Side-chain swaps in a minibinder for a group II intron maturase

The target was an Actinomycetes group II intron maturase, or possibly one domain of it: MAFDKNRKQVYTGFLPAVSPDKLTEMSRKLAAWRIHRRTNQTLSEIARWLNPVLRGWFNYFTVFYPSRVKPLCERIDRHLMRWAQWKYERFKRSDKKARQWLKAVRERAPRLFAHWELRY

The starting binder had 72 residues: MSEEEESVDAFEEFIENLDKNEDESSLRKMLEYFMNNLSKEAVEFVLKFGREYVDDGDRKVLDEFSRRLRRR

The predicted pose of the binder on its target:
């Protein structure tokens, strides 16, 4: 395991290159969607676009990769937070405010995004 | 559009207004529009959670509108 992000990261140069685990693969696909760049859309419009893709993903992956469902949902939420921080000055420098906003949104509209219907 | 989606869309519009406008008059105009055009539930959501994103002056405005909404 080797990574170089901050002083608390563990780096061992001997970890073999392995096939990406499924979570890493899906995280890469998620990042390629560039959700954060859709700042001309509302969150509801993003949800309408994203939900059919999420439903297809999770119909398959809850059966075949159940242990990865929770961390993937959390990563989707981080991309939504990043989108909010990209779009709105009020959130840009405060992860806390963006997180609080998304939590309030989920509480108010728990079915807005398909993955919010899952337990995580 | 559901009342839940209306609430979320209104909250985003509220935040966008705060980002783009510097005066109390613009805030009041937007909140008057919400009071007259959106469900009570959507306006309650914006007023309740919007408090976290405004200064003390604007918070007094939100409190004023909250009192008006409760009288309905």
């Amino acid at each position: 395991m080797a990574f170089d992000k901050n002083r608390k990261q563990v780096y061992t140069g001997f970890l073999p290159a392995v096939s990406p685990d499924k979570l890493t693969e899906m995280s890469r696909k998620l990042a390629a969607w560039r959700i954060h760049r859709r700042t001309n859309q509302t969150l509801s419009e993003i949800a309408r676009w994203l939900n059919p893709v999420l439903r297809g993903w999770f119909n398959y992956f809850t059966v075949f990769y159940p242990s990865r469902v929770k961390p993937l949902c959390e990563r989707i939420d981080r991309h939504l937070m990043r989108w909010a921080q990209w779009k709105y000055e009020r959130f840009k420098r405060s992860d806390k405010k963006a997180r609080q906003w998304l939590k309030a949104v989920r509480e108010r509209a728990p079915r807005l995004f398909a993955h919010w219907e899952l337990r995580y | 559009m559901s009342e839940e989606e209306e609430s979320v869309d209104a909250f985003e519009e509220f935040i966008e207004n705060l980002d783009k406008n510097e005066d109390e008059s613009s805030l009041r105009k937007m909140l008057e529009y919400f009071m007259n055009n959106l469900s009570k539930e959507a306006v309650e959501f914006v007023l309740k959670f919007g408090r976290e994103y405004v200064d003390d002056g604007d918070r007094k405005v939100l409190d004023e509108f909250s009192r008006r909404l409760r009288r309905r």

The site was a largely helical surface, with the target's Y88, F91 and W101 lying between a stretch around L43 and a set of basic side chains. Binder helix 1 ran across it, bringing E12 to the target's K87 and Y88, and D19 to the backbone of its E89 and R90. Helix 3 contributed F45, F49 and Y53. All structures and outcomes here were computed, so they describe predicted interface quality with no experiment behind them.

The first variant, F45Q with Y53Q, scored far below the starting design. Position 45 kept the target's R108 but lost A104, while position 53 left F91, K97 and W101 and made only a backbone hydrogen bond to R90. Glutamine probably covered these nonpolar surfaces less well than the rings had.

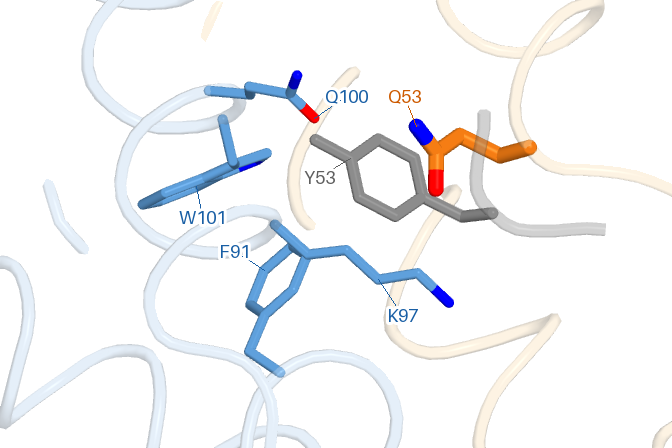
Y53Q, with the old side chain in gray, the new one in orange, and target residues F91, K97, Q100 and W101 in blue. The close-ups each come from a single predicted structure, whose polar contacts are dashed; the text follows the consensus of the predictions, so the two can differ.

F34M with Y53F left the score essentially unchanged, and the starting design stayed. Position 34, in helix 2, made no steady target contact either way. F53 gave up the tyrosine's hydrogen bonds to the target backbone but lay against F91, K97 and W101, suggesting that the ring mattered more than its hydroxyl.

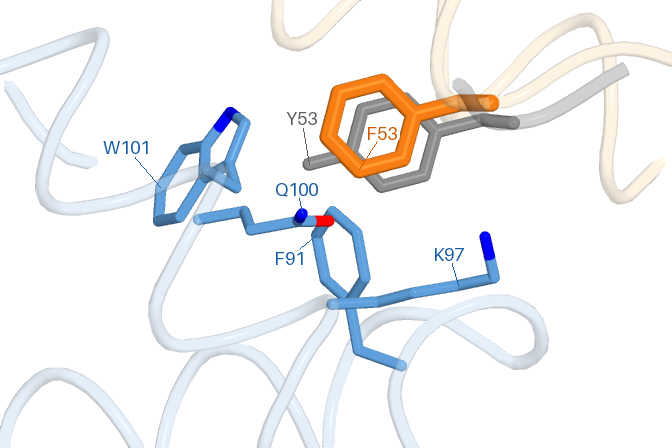
Y53F beside target residues F91, K97, Q100 and W101.

Combining E5L and I15G gave a design much inferior to the start by the score. L5 lost the salt bridge to the target's R48. I15 had rested against the target's Y88, R90 and F91, whereas glycine only grazed Y88. Glycine may have left a cavity and loosened helix 1, and a new salt bridge from binder E16 to target K87 did not make up the difference.

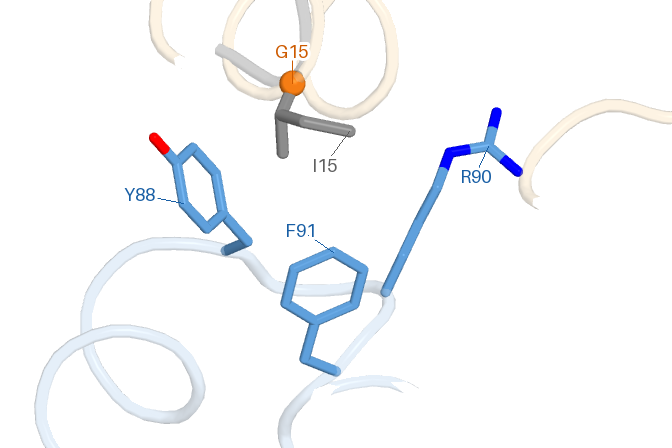
I15G beside target residues Y88, R90 and F91.

E4R with D19V also scored far below the start. The binder could no longer be placed reliably, so only the old contacts offered clues. E4 had sat against the target's R108 and A109, where a positive charge might be repelled. D19 had hydrogen-bonded to the target backbone at E89 and R90, which a valine side chain cannot do.

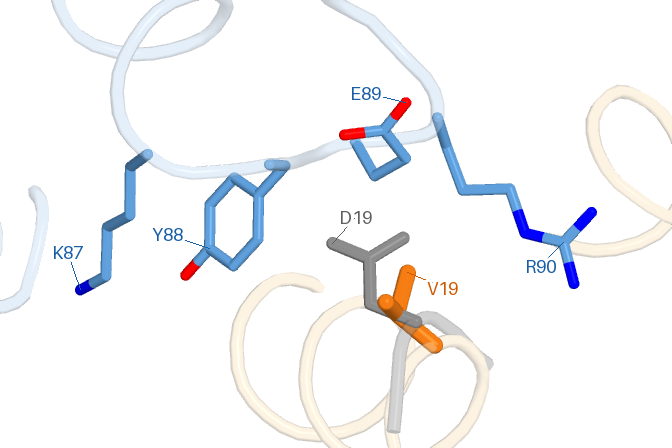
D19V, overlaid on the earlier design's pose, near target residues K87, Y88, E89 and R90.

With E5D and D19M, the score again fell far below the start, and the binding mode was uncertain. Aspartate kept the charge at position 5 but shortened its reach toward the target's R48. Methionine suits a helix better than valine, so the missing carboxylate at 19 looked like a plausible common cause.

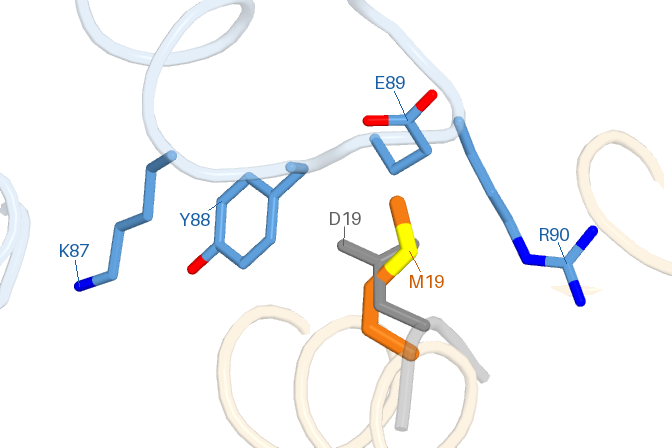
D19M near target residues K87, Y88, E89 and R90.

The variant carrying D9E and F45T was inferior to the start by the score. Position 9 traded a hydrogen bond with the target's S44 for contact with T42. T45 hydrogen-bonded to the target's R108 but lost A104, and binder K48 gained a salt bridge to target E107. The new polar contacts apparently did not repay what was lost.

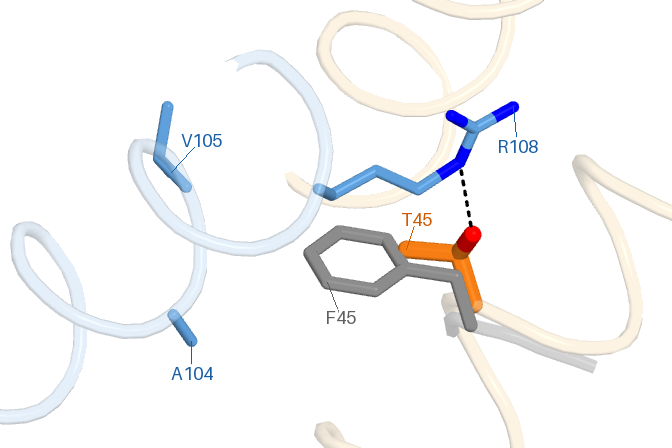
F45T facing target residues A104, V105 and R108.

F11Y with Y53F scored above the start and became the best design so far. On helix 1, F11 had contacted the target's W101, and Y11 reached A104 and V105 as well. F53 lay against the target's F91, K97, Q100 and W101, with a backbone hydrogen bond to R90, and binder I15 also met W101. Fuller burial of that tryptophan may explain the gain. The earlier neutral result with Y53F pointed toward F11Y, although neither swap was tested alone.

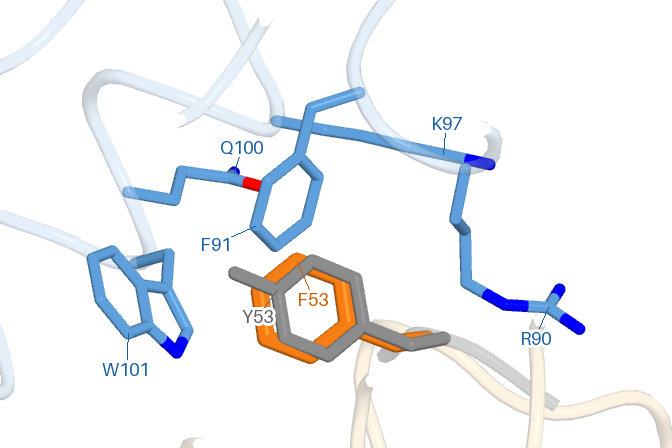
Y53F among target residues R90, F91, K97, Q100 and W101.

Built on that design, D19V with F53Q scored far below it. No trustworthy placement emerged. The swaps removed both the carboxylate that had held the target's E89 and R90 backbone and the ring beside its F91 and W101, and either loss could have been responsible.

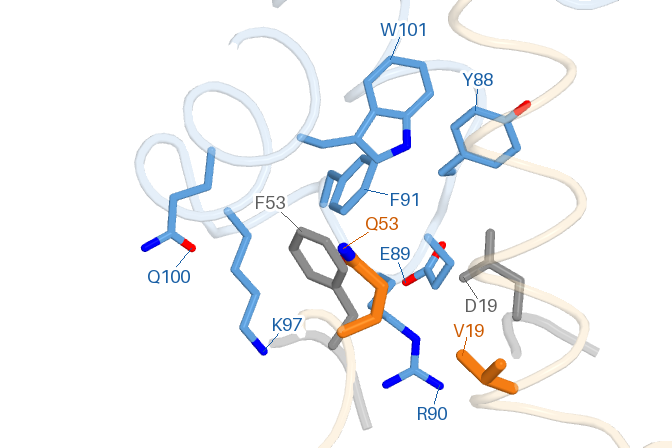
F53Q and D19V, overlaid on the earlier pose, with target residues including E89, R90, F91 and W101.

E16R with F45L was inferior by the score to the best design so far. R16 settled against the target's Y88, which E16 had only brushed. However, L45 kept only the target's R108, losing A104, and binder V8 slipped off target L43. Being hydrophobic may not have been enough at position 45.

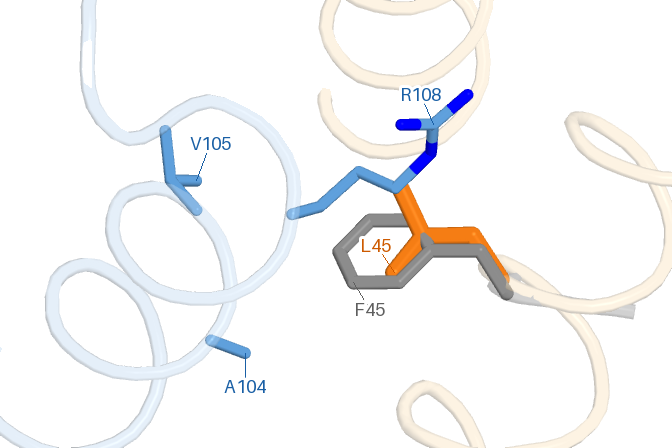
F45L facing target residues A104, V105 and R108.

Pairing L18M with D19R put the score far below the best design so far and left the complex poorly defined. Both original residues had engaged the target's R90. Methionine could in principle keep the backbone hydrogen bond made by L18, but arginine at 19 replaced an acceptor with a positive charge near the target's K87 and R90, a likely mismatch.

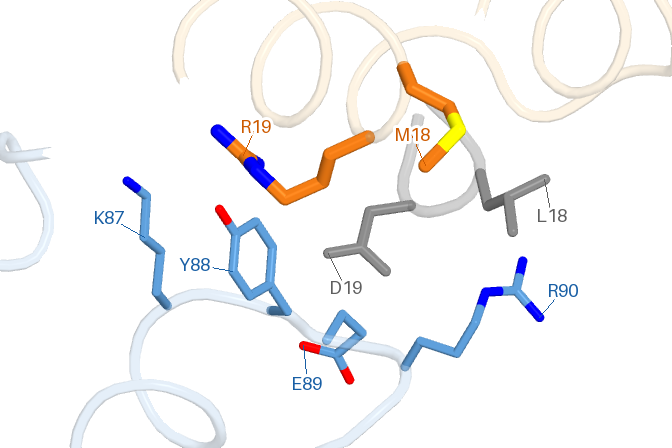
D19R and L18M, overlaid on the earlier pose, near target residues K87, Y88, E89 and R90.

F49A with E52P proved superior by the score, and both swaps joined F11Y and Y53F in the best design so far. A49 only skimmed the target's A104, against which F49 had rested, while P52 met the target's Q100 where glutamate had made no steady contact. Binder E16 also closed on target Y88. Losing a ring and putting proline in a helix are usually costly, and these contacts did not fully explain the gain. Helix 3 may have adjusted its fit.

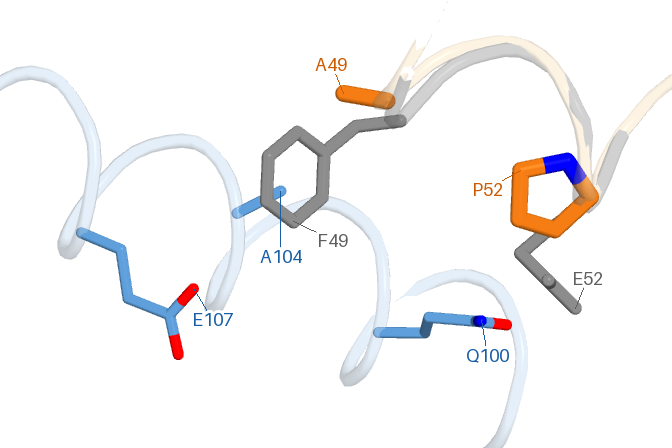
F49A and E52P near target residues Q100, A104 and E107.

S7D with L18N scored far below this new design, with no dependable model of the complex. S7 had hydrogen-bonded to the target's R108, and L18 had leaned on its R90. An aspartate near arginine looks attractive, but it may have fitted less well than serine, or asparagine may have weakened the packing and helix at 18.

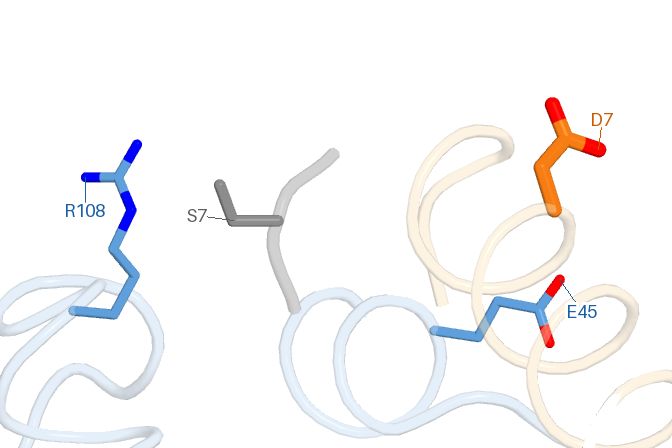
S7D, overlaid on the earlier pose, near target residues E45 and R108.

D23S with M30H scored about level with the best design so far and was not kept. Neither position, one in a loop and the other in helix 2, held a steady target contact before or after. Binder I15 lost touch with target W101 at no evident cost.

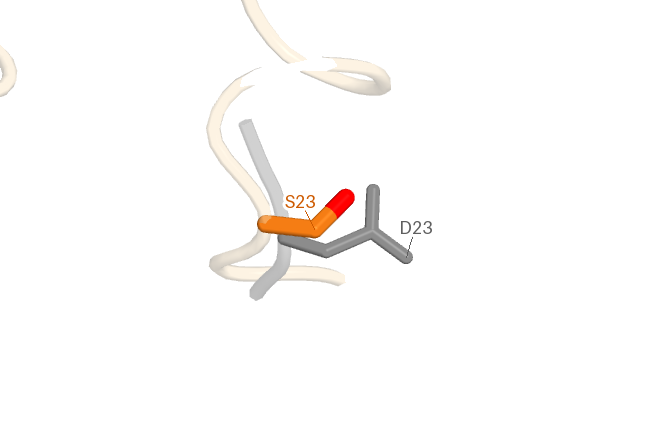
D23S, with no target residue close enough to be drawn.

The score was similarly unmoved by D9L with K29A, and these swaps were also left behind. L9 exchanged the hydrogen bond to the target's S44 for contact with T42, while position 29 in helix 2 stayed out of the interface. The salt bridge from binder E5 to target R48 vanished too, so both polar contacts seemed dispensable.

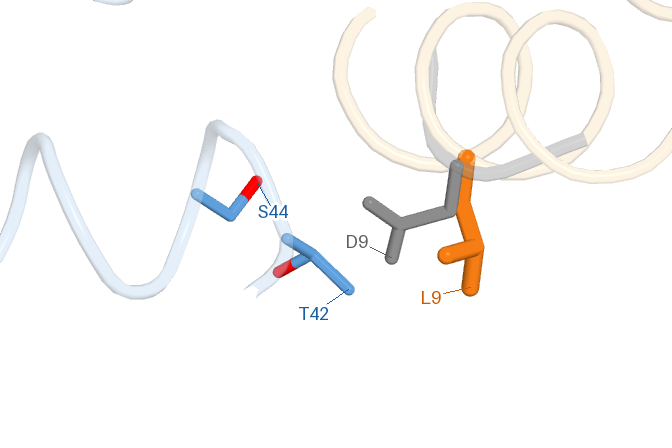
D9L beside target residues T42 and S44.

E5Y with F53V was greatly inferior by the score to the best design so far. Y5 touched the target's L112 in place of bridging to R48. V53 kept the target's F91 and K97 and made a backbone hydrogen bond to R90, but lost Q100 and W101. Binder V8, Y11 and E12 shed contacts as well. Since the R48 bridge had just appeared expendable, the smaller side chain at 53 was the likelier cause.

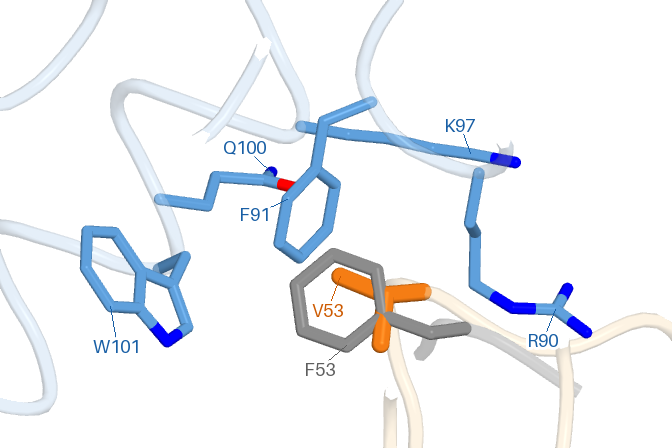
F53V among target residues R90, F91, K97, Q100 and W101.

A variant with E3Y and Y11E scored far below the best design so far and could not be positioned with confidence. E3 had scarcely reached the target's R108, whereas Y11 had covered its W101, A104 and V105. Burying a carboxylate on that nonpolar patch would be expected to weaken binding.

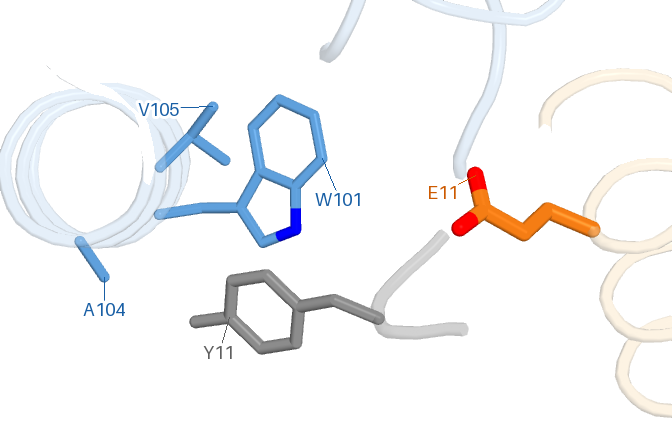
Y11E, overlaid on the earlier pose, facing target residues W101, A104 and V105.

F45N with F53H likewise fell far below the best design so far in score, and its placement was unreliable. The phenylalanines had covered the target's A104 and R108 and its surface around F91 and W101. Smaller, more polar replacements probably suited these patches poorly, even though histidine retained a ring.

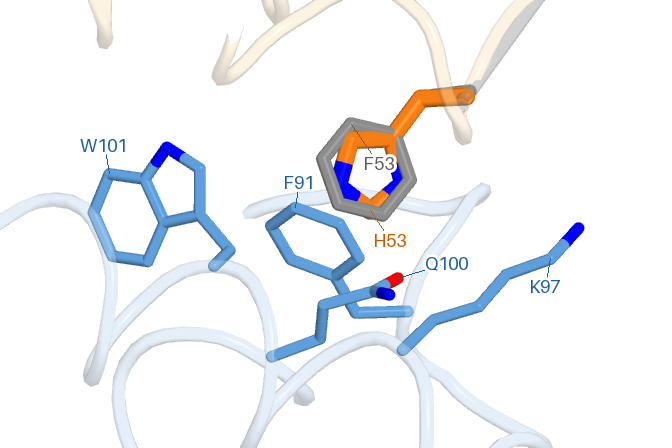
F53H near target residues F91, K97, Q100 and W101.

D9L with R72M scored on a par with the best design so far and was not carried forward. L9 again met the target's T42 instead of S44, and binder E16 again left target Y88. Position 72, at the binder's C terminus, had no steady target contact in either form.

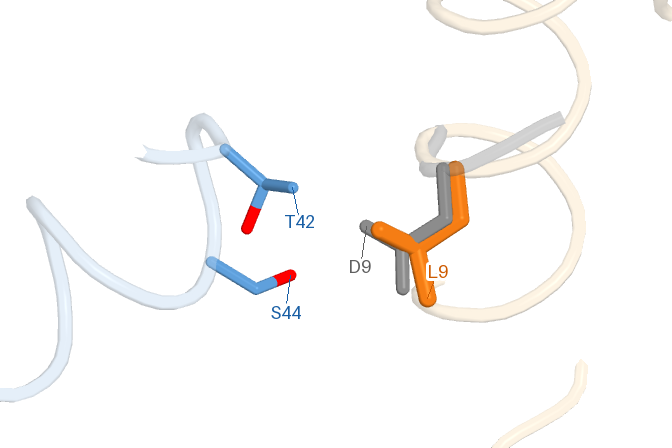
D9L next to target residues T42 and S44.

The best design overall carried F11Y, F49A, E52P and Y53F, scored above the start, and had a confidently predicted interface: MSEEEESVDAYEEFIENLDKNEDESSLRKMLEYFMNNLSKEAVEFVLKAGRPFVDDGDRKVLDEFSRRLRRR

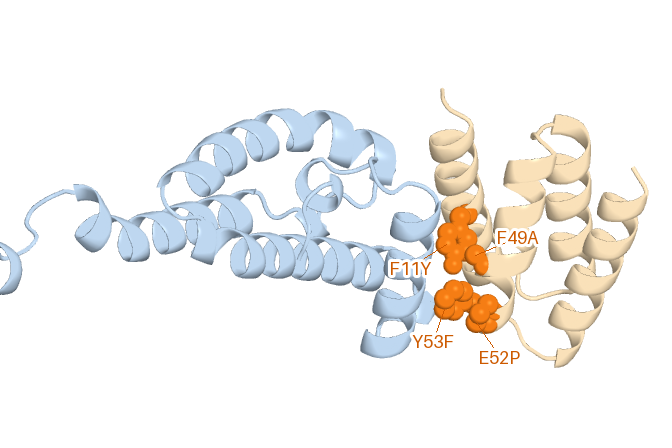
The final complex, with the target in pale blue, the binder in pale orange, and side chains that differ from the start as orange spheres.

For this target, the predictions favored a nonpolar core held by acidic anchors, although paired swaps left each position's share uncertain. The core used tyrosine at binder position 11 over the target's W101, A104 and V105, isoleucine at 15 against its Y88 and F91, phenylalanine at 45 over its A104 and R108, and phenylalanine at 53 beside its F91, K97 and W101. Binder D19 held the target backbone at E89 and R90 and, in the final model, formed a salt bridge with R90. Binder E12 engaged the target's L43, K87 and Y88, and V8 its L43 and V105, though neither was varied.

The predictions also favored keeping binder S7 and L18 beside the target's arginines and taking A49 and P52 together, while tolerating leucine at 9 and the swaps tried away from the interface. They argued against variants that replaced D19, stripped position 15 to glycine, put a negative charge at 11, or exchanged the rings at 45 and 53 for smaller aliphatic or polar side chains.